# Mutating an antibody Fv against an Amycolatopsis phosphatase-like N-terminal domain protein

The target, a protein-tyrosine-phosphatase-like N-terminal domain-containing protein from Amycolatopsis: MSTHPSPRERLEIRSVIQRLTVKFATAHSAGHIQDVVDESYRTFDDARIRDFVPLLTERRARRELAKANS

The starting Fv: VH: QVQLQESGPGLVKPSETLSLTCTVSGGSVSSGLNSWIRQPPGKGLEWIGYILSGGLTNYNPSLKSRVTISVDTAKNQFSLNLNSVTAADTAVYYCARSGIKYNPDTDTLELDPVWGQGTPVTVSS VL: DIVMTQSPLSLPVTPGEPASMSCRSSQSFVRSTGFDLLDWYLQKPGQSPQLLIYLADELASGVSDRFSGSGSGTNFTLKISRVEAEDVGVYYCMQFTGGPMTFGPGTKVDIK

Folding the sequences together gives this model.
Amino acid sequence: MSTHPSPRERLEIRSVIQRLTVKFATAHSAGHIQDVVDESYRTFDDARIRDFVPLLTERRARRELAKANS
Amino acid sequence: QVQLQESGPGLVKPSETLSLTCTVSGGSVSSGLNSWIRQPPGKGLEWIGYILSGGLTNYNPSLKSRVTISVDTAKNQFSLNLNSVTAADTAVYYCARSGIKYNPDTDTLELDPVWGQGTPVTVSS
Amino acid sequence: DIVMTQSPLSLPVTPGEPASMSCRSSQSFVRSTGFDLLDWYLQKPGQSPQLLIYLADELASGVSDRFSGSGSGTNFTLKISRVEAEDVGVYYCMQFTGGPMTFGPGTKVDIK
Repeated sequence: MSTHPSPRERLEIRSVIQRLTVKFATAHSAGHIQDVVDESYRTFDDARIRDFVPLLTERRARRELAKANS
Repeated sequence: QVQLQESGPGLVKPSETLSLTCTVSGGSVSSGLNSWIRQPPGKGLEWIGYILSGGLTNYNPSLKSRVTISVDTAKNQFSLNLNSVTAADTAVYYCARSGIKYNPDTDTLELDPVWGQGTPVTVSS
Repeated sequence: DIVMTQSPLSLPVTPGEPASMSCRSSQSFVRSTGFDLLDWYLQKPGQSPQLLIYLADELASGVSDRFSGSGSGTNFTLKISRVEAEDVGVYYCMQFTGGPMTFGPGTKVDIK
């Protein structure tokens, strides 16, 4: 049953968290940033084509974190 | 930098199989979405199909019965076989790869498509 | 099957002036992703297509900010703020939502 993300996909998501933590550090806590990225990433759990999941995760999380009053 | 180069015969007889190979350099054929696209003379782009890193293929429904796309990881190549060709299959054939890449200038992931230069194929007696 | 259409099919332009073209899909593709997976490509004479815009409105790396994309759902627009001579070619929209890829028929941009 398990469709675990590839090692590359996992590393790319970790890198997204790290970059967004730096980018949004003055507006959000590191924990909140990680939660937003994790929630964004989970929206793609059922995606069959995973090659773009890190890109889409980053864009979704950045849109959420850029809102004025999260 | 990922680069793609099409190779194969430029002339194929009707009813035979068109076989083309795309060689990937500067990256792994096992990453990204590897596609074949064609363009008949004076006409627009037509998607033929793609193959993913896990081997999943998807083909244009109008061509599906005649098309096979495959990967050779040892040679870092992916290939197109189009069976039972006719004059309507005359086109420039492109291989293309869609992947993602980190851009340090924007500090983000970006779409990173690469196209080959195209190889003309004529189907003629 | 997804049908992509583009308008106009032929677009004469004057250097220095703005230009605009549209792309429409027969059905919306904002599904579980929350994004319009729509790309714009330019094919200059004698060349392979090159990416201009992805995700409907994201400018590709190395592409002039004279280009911009907009739209959502089924209706998308590409704009050039100031046309230059090197913008001549055919502009294709292309959608990809995890099934078939579909190109539009193209908008041919020529200098008047």

The target site is mostly helical. F44, F52, P54, L55, L56 and loop residue I49 form a hydrophobic patch, with charged residues such as R19, D51, E58, R59, R62 and R63 nearby. Numbering is sequential along each chain.

Nothing here is measured in a lab: every structure and outcome is a computer prediction. Each mutant is built on, and compared with, the incumbent, meaning the best design so far.

## Heavy-chain E110L with light-chain F96R

Heavy-chain E to L at position 110 accompanies light-chain F to R at 96. E110 only grazes target L55 and R59, while F96 rests on I49 and F52. Predicted binding is much weaker, and no reliable pose emerges. Burying arginine's charge is a plausible cause, though the mutations are not separated.

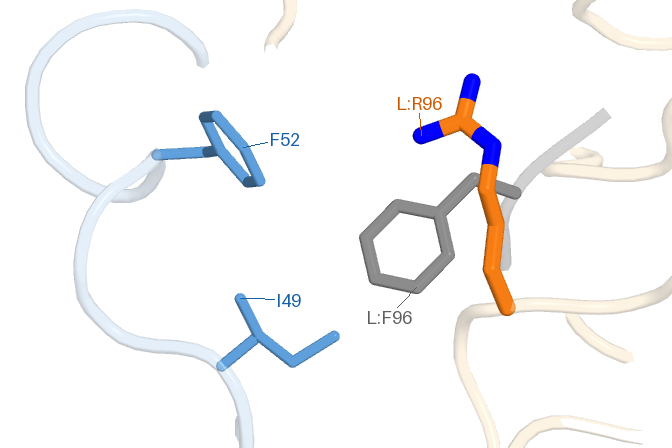
Light-chain F96R beside target I49 and F52, with the old side chain gray, the new one orange and target residues blue. Only one of the repeated predictions is pictured each time, with dashes for its possible hydrogen bonds; the text goes by what most predictions agree on, which may be fewer bonds.

## Heavy-chain I100H

I to H at position 100 replaces a side chain nestled against target F52, P54 and L55. Computed binding goes down sharply, leaving the pose uncertain. A polar ring probably suits this greasy spot poorly.

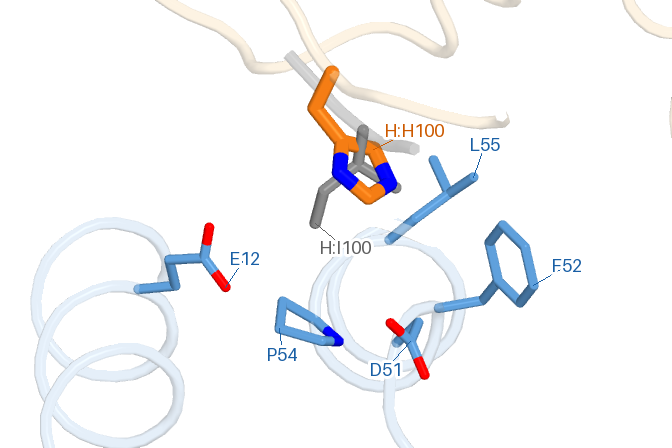
Heavy-chain I100H overlaid on the incumbent's pose, near target F52, P54 and L55.

## Heavy-chain D107N and T108D with light-chain T33S

The heavy chain takes D to N at position 107, which brushes target R19 and E58, and T to D at 108, which meets R62. Light-chain T to S at 33 trims a residue that touches F44 and L56 and makes a backbone hydrogen bond with R60. Predicted binding is greatly reduced. Without a dependable pose, the blame cannot be divided.

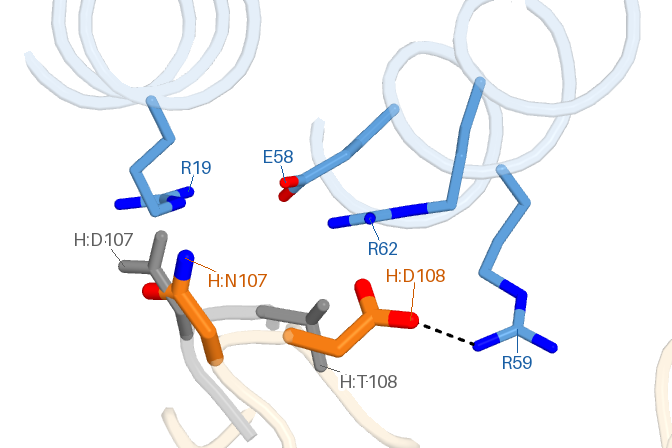
Heavy-chain T108D and D107N with target R19, E58, R59 and R62.

## Heavy-chain S98D and T108D

S to D at position 98, against target F52, joins T to D at 108, against R62. The pair is predicted to diminish binding severely, and its placement is unclear. Aspartate may be costly beside F52 or repelled by target E58 near position 108.

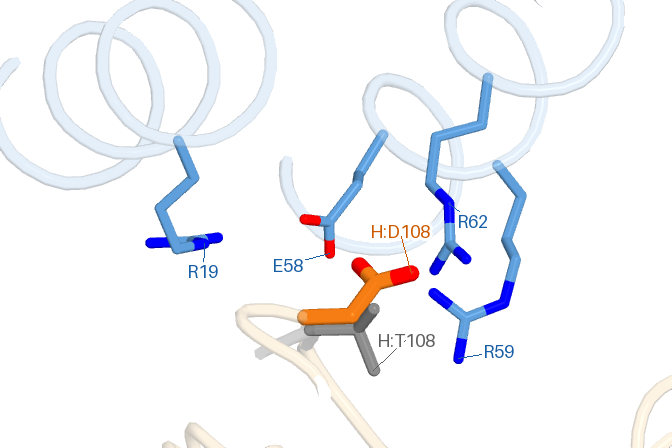
Heavy-chain T108D overlaid on the incumbent's pose, near target E58, R59 and R62.

## Heavy-chain S31R

S to R at position 31 lengthens a residue that hardly reaches target R8 and D51. Predicted binding is stronger, making this the incumbent. R31 lies against R8. Arginines can stack, which may offset their repulsion.

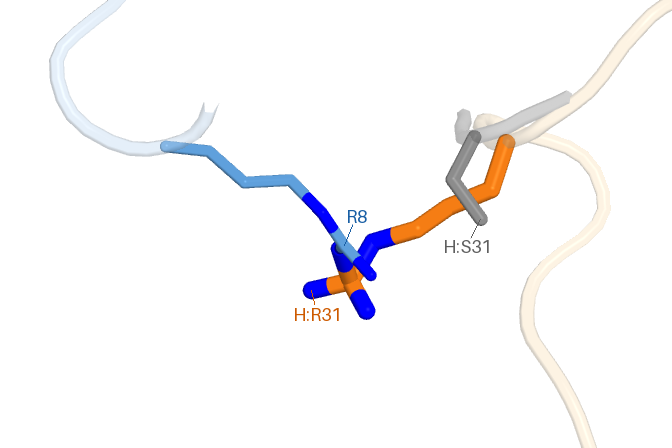
Heavy-chain S31R with target R8.

## Heavy-chain L109Y

L to Y at position 109 enlarges a residue that contacts target P54 and L55 and has a backbone hydrogen bond with E58. Computed binding drops steeply. Tyrosine adds contacts with E12, V16 and R19, including a hydrogen bond to the E12 backbone. However, the pose shifts, and heavy-chain G32 and I100 lose their holds on target D51 and F52, respectively. Those losses may outweigh the gains.

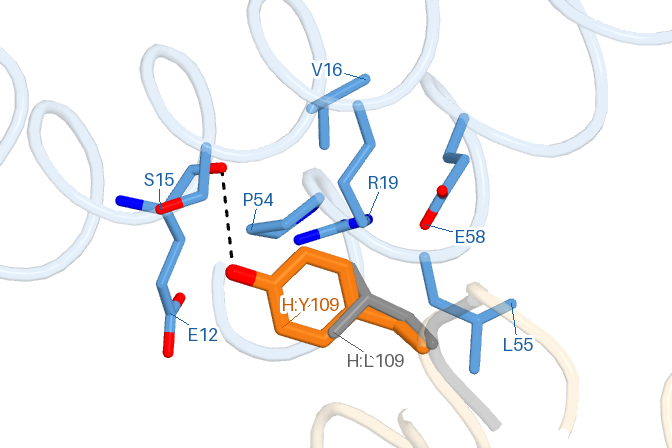
Heavy-chain L109Y among target E12, V16, R19, P54 and L55.

## Heavy-chain L109Y with light-chain T33I

Heavy-chain L to Y at position 109, on target P54 and L55, now comes with light-chain T to I at 33, which only skims F44 in this incumbent. The mutant is far inferior by the score and has no trustworthy pose. I33 evidently does not compensate for the tyrosine.

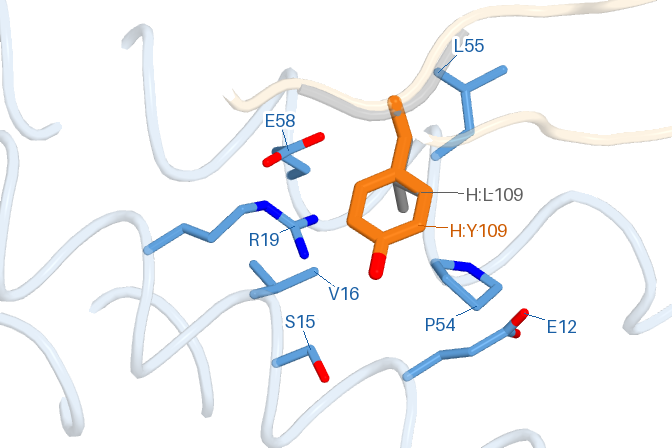
Heavy-chain L109Y overlaid on the incumbent's pose, near target E12, V16, P54 and L55.

## Heavy-chain T108R and L109Y

T to R at position 108, currently against target E58, is paired with L to Y at 109, on P54 and L55. Predicted binding is improved, and both mutations are carried forward. Y109 keeps P54 and L55, reaches E12 and V16, and has backbone hydrogen bonds with E58 and R59. R108 lies against R59 despite their like charge.

Only R108 separates this mutant from L109Y alone, so it makes the difference in this background, perhaps by seating the loop so that tyrosine fits.

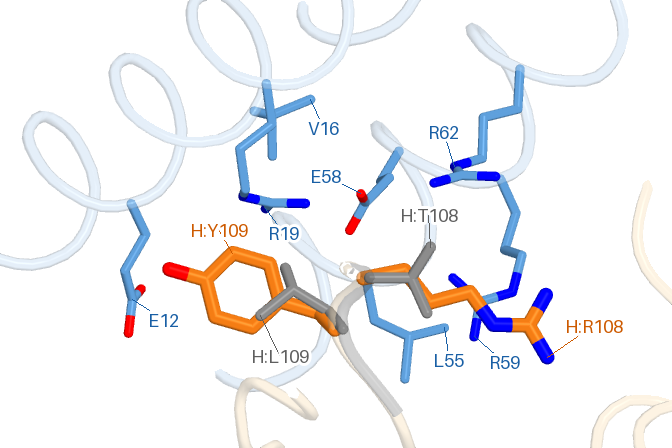
Heavy-chain L109Y and T108R with target E12, V16, L55, E58 and R59.

## Heavy-chain G32N

G to N at position 32 adds a side chain where the backbone hydrogen-bonds to target D51. Predicted binding is far weaker, with no settled pose. That bond may need glycine's small size or unusual backbone angles.

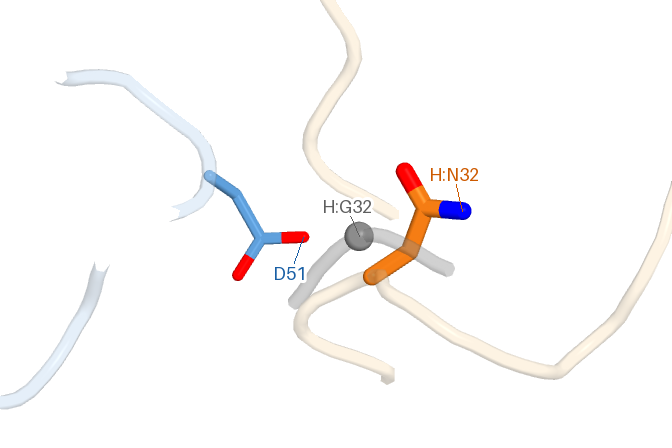
Heavy-chain G32N overlaid on the incumbent's pose, beside target D51.

## Light-chain G34Q

G to Q at position 34 alters a residue with a backbone hydrogen bond to target R63. Computed binding goes down heavily, and the arrangement becomes doubtful. Glutamine could crowd or reshape the loop.

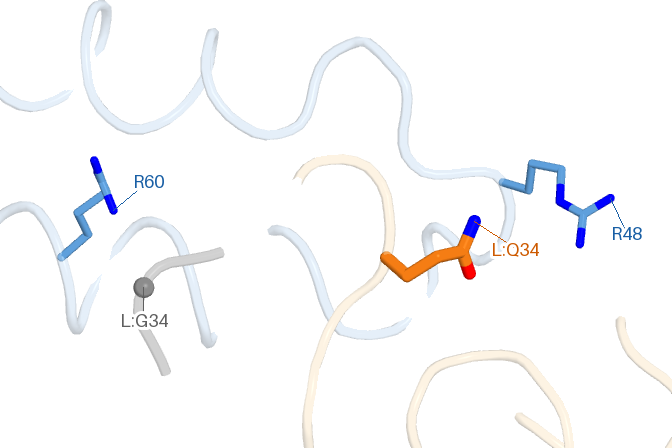
Light-chain G34Q overlaid on the incumbent's pose, with target R48 and R60.

## Heavy-chain Y102R and Y109K with light-chain S32Y

Heavy-chain Y to R at position 102 removes a ring from target R19, and Y to K at 109 removes one from E12, V16, P54 and L55. Light-chain S to Y at 32 enlarges a marginal contact with R60. Predicted binding falls drastically, without a credible pose. Trading two packed rings for charges is a likely, unisolated cause.

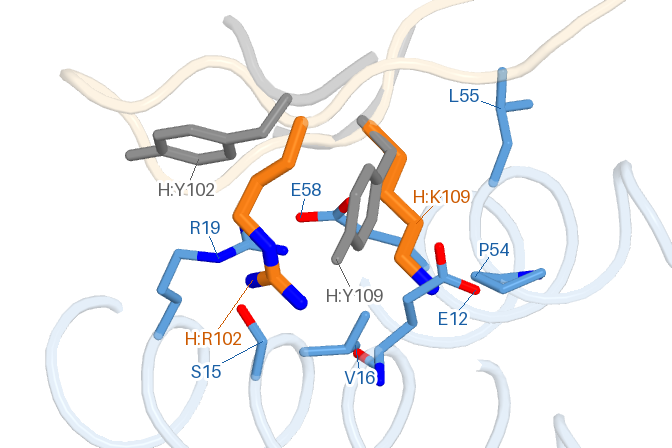
Heavy-chain Y109K and Y102R overlaid on the incumbent's pose, near target V16, R19, P54 and L55.

## Light-chain F35L, L37W and G98T

F to L at position 35 shrinks a residue touching target L56, R59, R60 and R63. L to W at 37 and G to T at 98 enlarge residues that merely brush L56 and R48/I49, respectively. The set is predicted to boost binding and becomes the incumbent.

W37 covers F52 and L56, L35 retains only L56, and T98 grazes I49. Light-chain T33 loses its bond to target R60. Fuller coverage of the hydrophobic patch may explain the gain, but no single mutation can be credited.

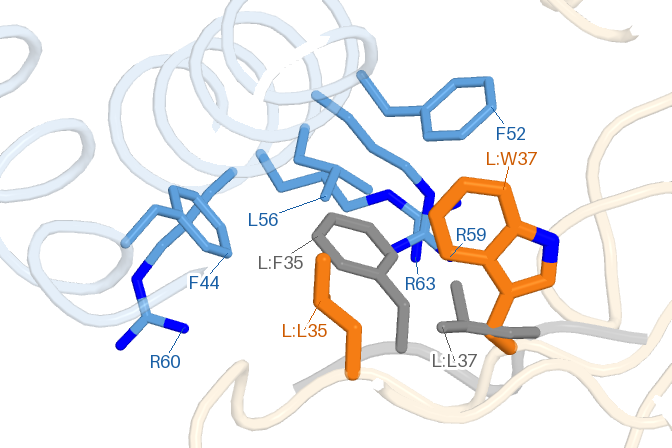
Light-chain F35L and L37W with target F52, L56, R59, R60 and R63.

## Heavy-chain G99F and D107L with light-chain D57W

Heavy-chain G to F at position 99 enlarges a faint contact with target F52, and D to L at 107 replaces a salt-bridge partner of R19. Light-chain D to W at 57 replaces the partner of R59 and R63. Predicted binding is reduced.

F99 meets D51, L107 keeps only a backbone bond with R19, and W57 finds no lasting contact. The lost salt bridges probably matter, even though heavy-chain R31 gains one with target D51.

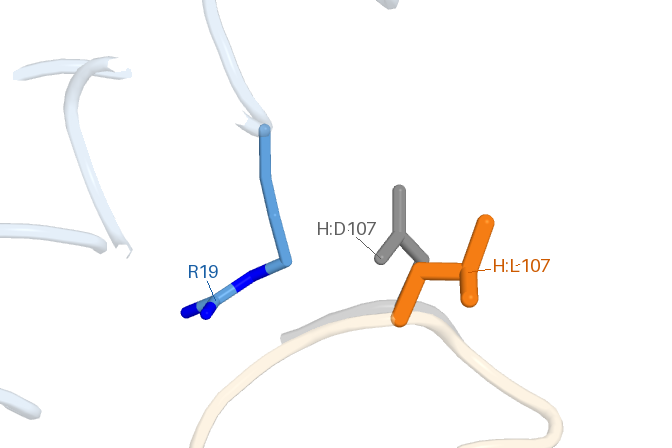
Heavy-chain D107L with target R19.

## Heavy-chain R108K with light-chain W37Y

Heavy-chain R to K at position 108, now against target R62, comes with light-chain W to Y at 37, on F52 and L56. This mutant is inferior by the score. K108 still touches R62, but Y37 no longer reaches F52. Light-chain L55 and E58 also lose bonds to target R59 and R63, respectively. The smaller ring may be responsible, though lysine cannot be excluded.

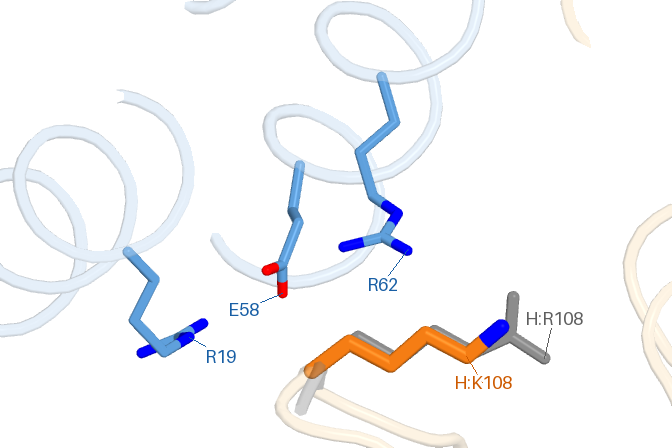
Heavy-chain R108K with target R19, E58 and R62.

## Heavy-chain Y109E

Y to E at position 109 swaps out the ring lying on target E12, V16, P54 and L55. Predicted binding is much weaker, and the pose is unresolved. Glutamate likely sacrifices packing while bringing negative charge near target E12 and E58.

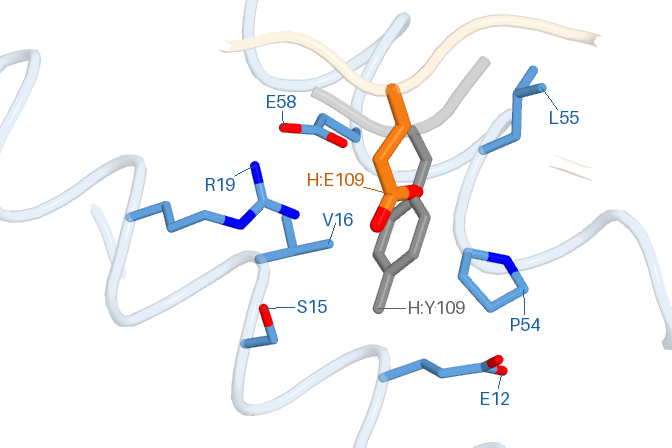
Heavy-chain Y109E overlaid on the incumbent's pose, near target E12, V16, L55 and E58.

## Heavy-chain I100Y and D107L with light-chain E58W

Heavy-chain I to Y at position 100 changes the contact with target F52, P54 and L55. Heavy-chain D to L at 107 and light-chain E to W at 58 remove acids paired with R19 and R59/R63, respectively. Computed binding plunges, with no convincing pose. Crowding and lost salt bridges could both contribute.

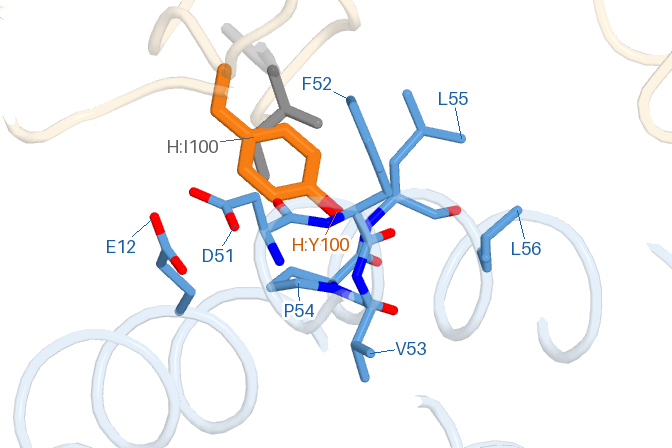
Heavy-chain I100Y overlaid on the incumbent's pose, near target F52, P54 and L55.

## Heavy-chain L33I

L to I at position 33 rebranches a side chain on target I49 and F52. Predicted binding is essentially unchanged, so the incumbent stays. Isoleucine keeps both contacts, suggesting that either shape fits.

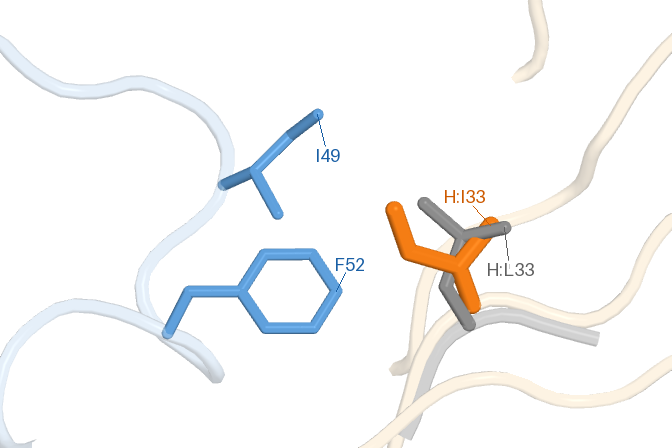
Heavy-chain L33I with target I49 and F52.

## The resulting design

The best design carries heavy-chain S31R, T108R and L109Y plus light-chain F35L, L37W and G98T. Its predicted binding is far stronger than the start's, and the interface is modelled with confidence.

Its sequence: VH: QVQLQESGPGLVKPSETLSLTCTVSGGSVSRGLNSWIRQPPGKGLEWIGYILSGGLTNYNPSLKSRVTISVDTAKNQFSLNLNSVTAADTAVYYCARSGIKYNPDTDRYELDPVWGQGTPVTVSS VL: DIVMTQSPLSLPVTPGEPASMSCRSSQSFVRSTGLDWLDWYLQKPGQSPQLLIYLADELASGVSDRFSGSGSGTNFTLKISRVEAEDVGVYYCMQFTTGPMTFGPGTKVDIK

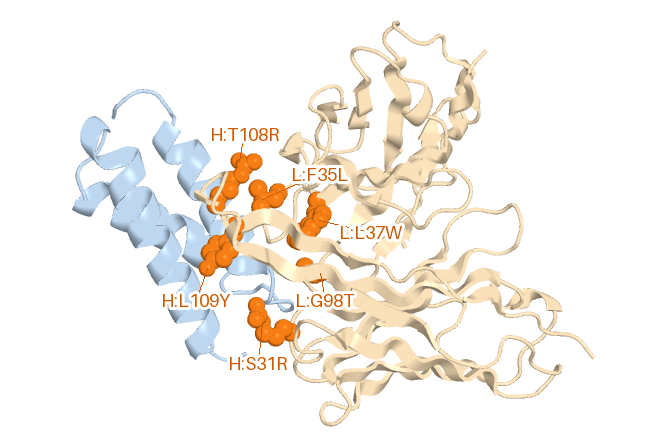
The final complex, with the target pale blue, the binder pale orange and mutated side chains as orange spheres.

## What this target wants

The predictions favor nonpolar cover over target I49, F52, P54, L55 and L56. That comes from heavy-chain I100, L111 and either L or I at 33, together with light-chain W37 and F96. Heavy-chain Y109 extends it toward target V16, but is favored only alongside R108.

Around the edge, they favor keeping heavy-chain D107 opposite target R19, and light-chain D57 and E58 opposite R59 and R63, although these acids are never changed singly. Heavy-chain R31 and R108 show that arginine can also sit beside the target's arginines.

The predictions argue against histidine at heavy-chain 100, charge at heavy-chain 109, and bulkier replacements for heavy-chain G32 or light-chain G34, which both make backbone hydrogen bonds in the designs where they are changed.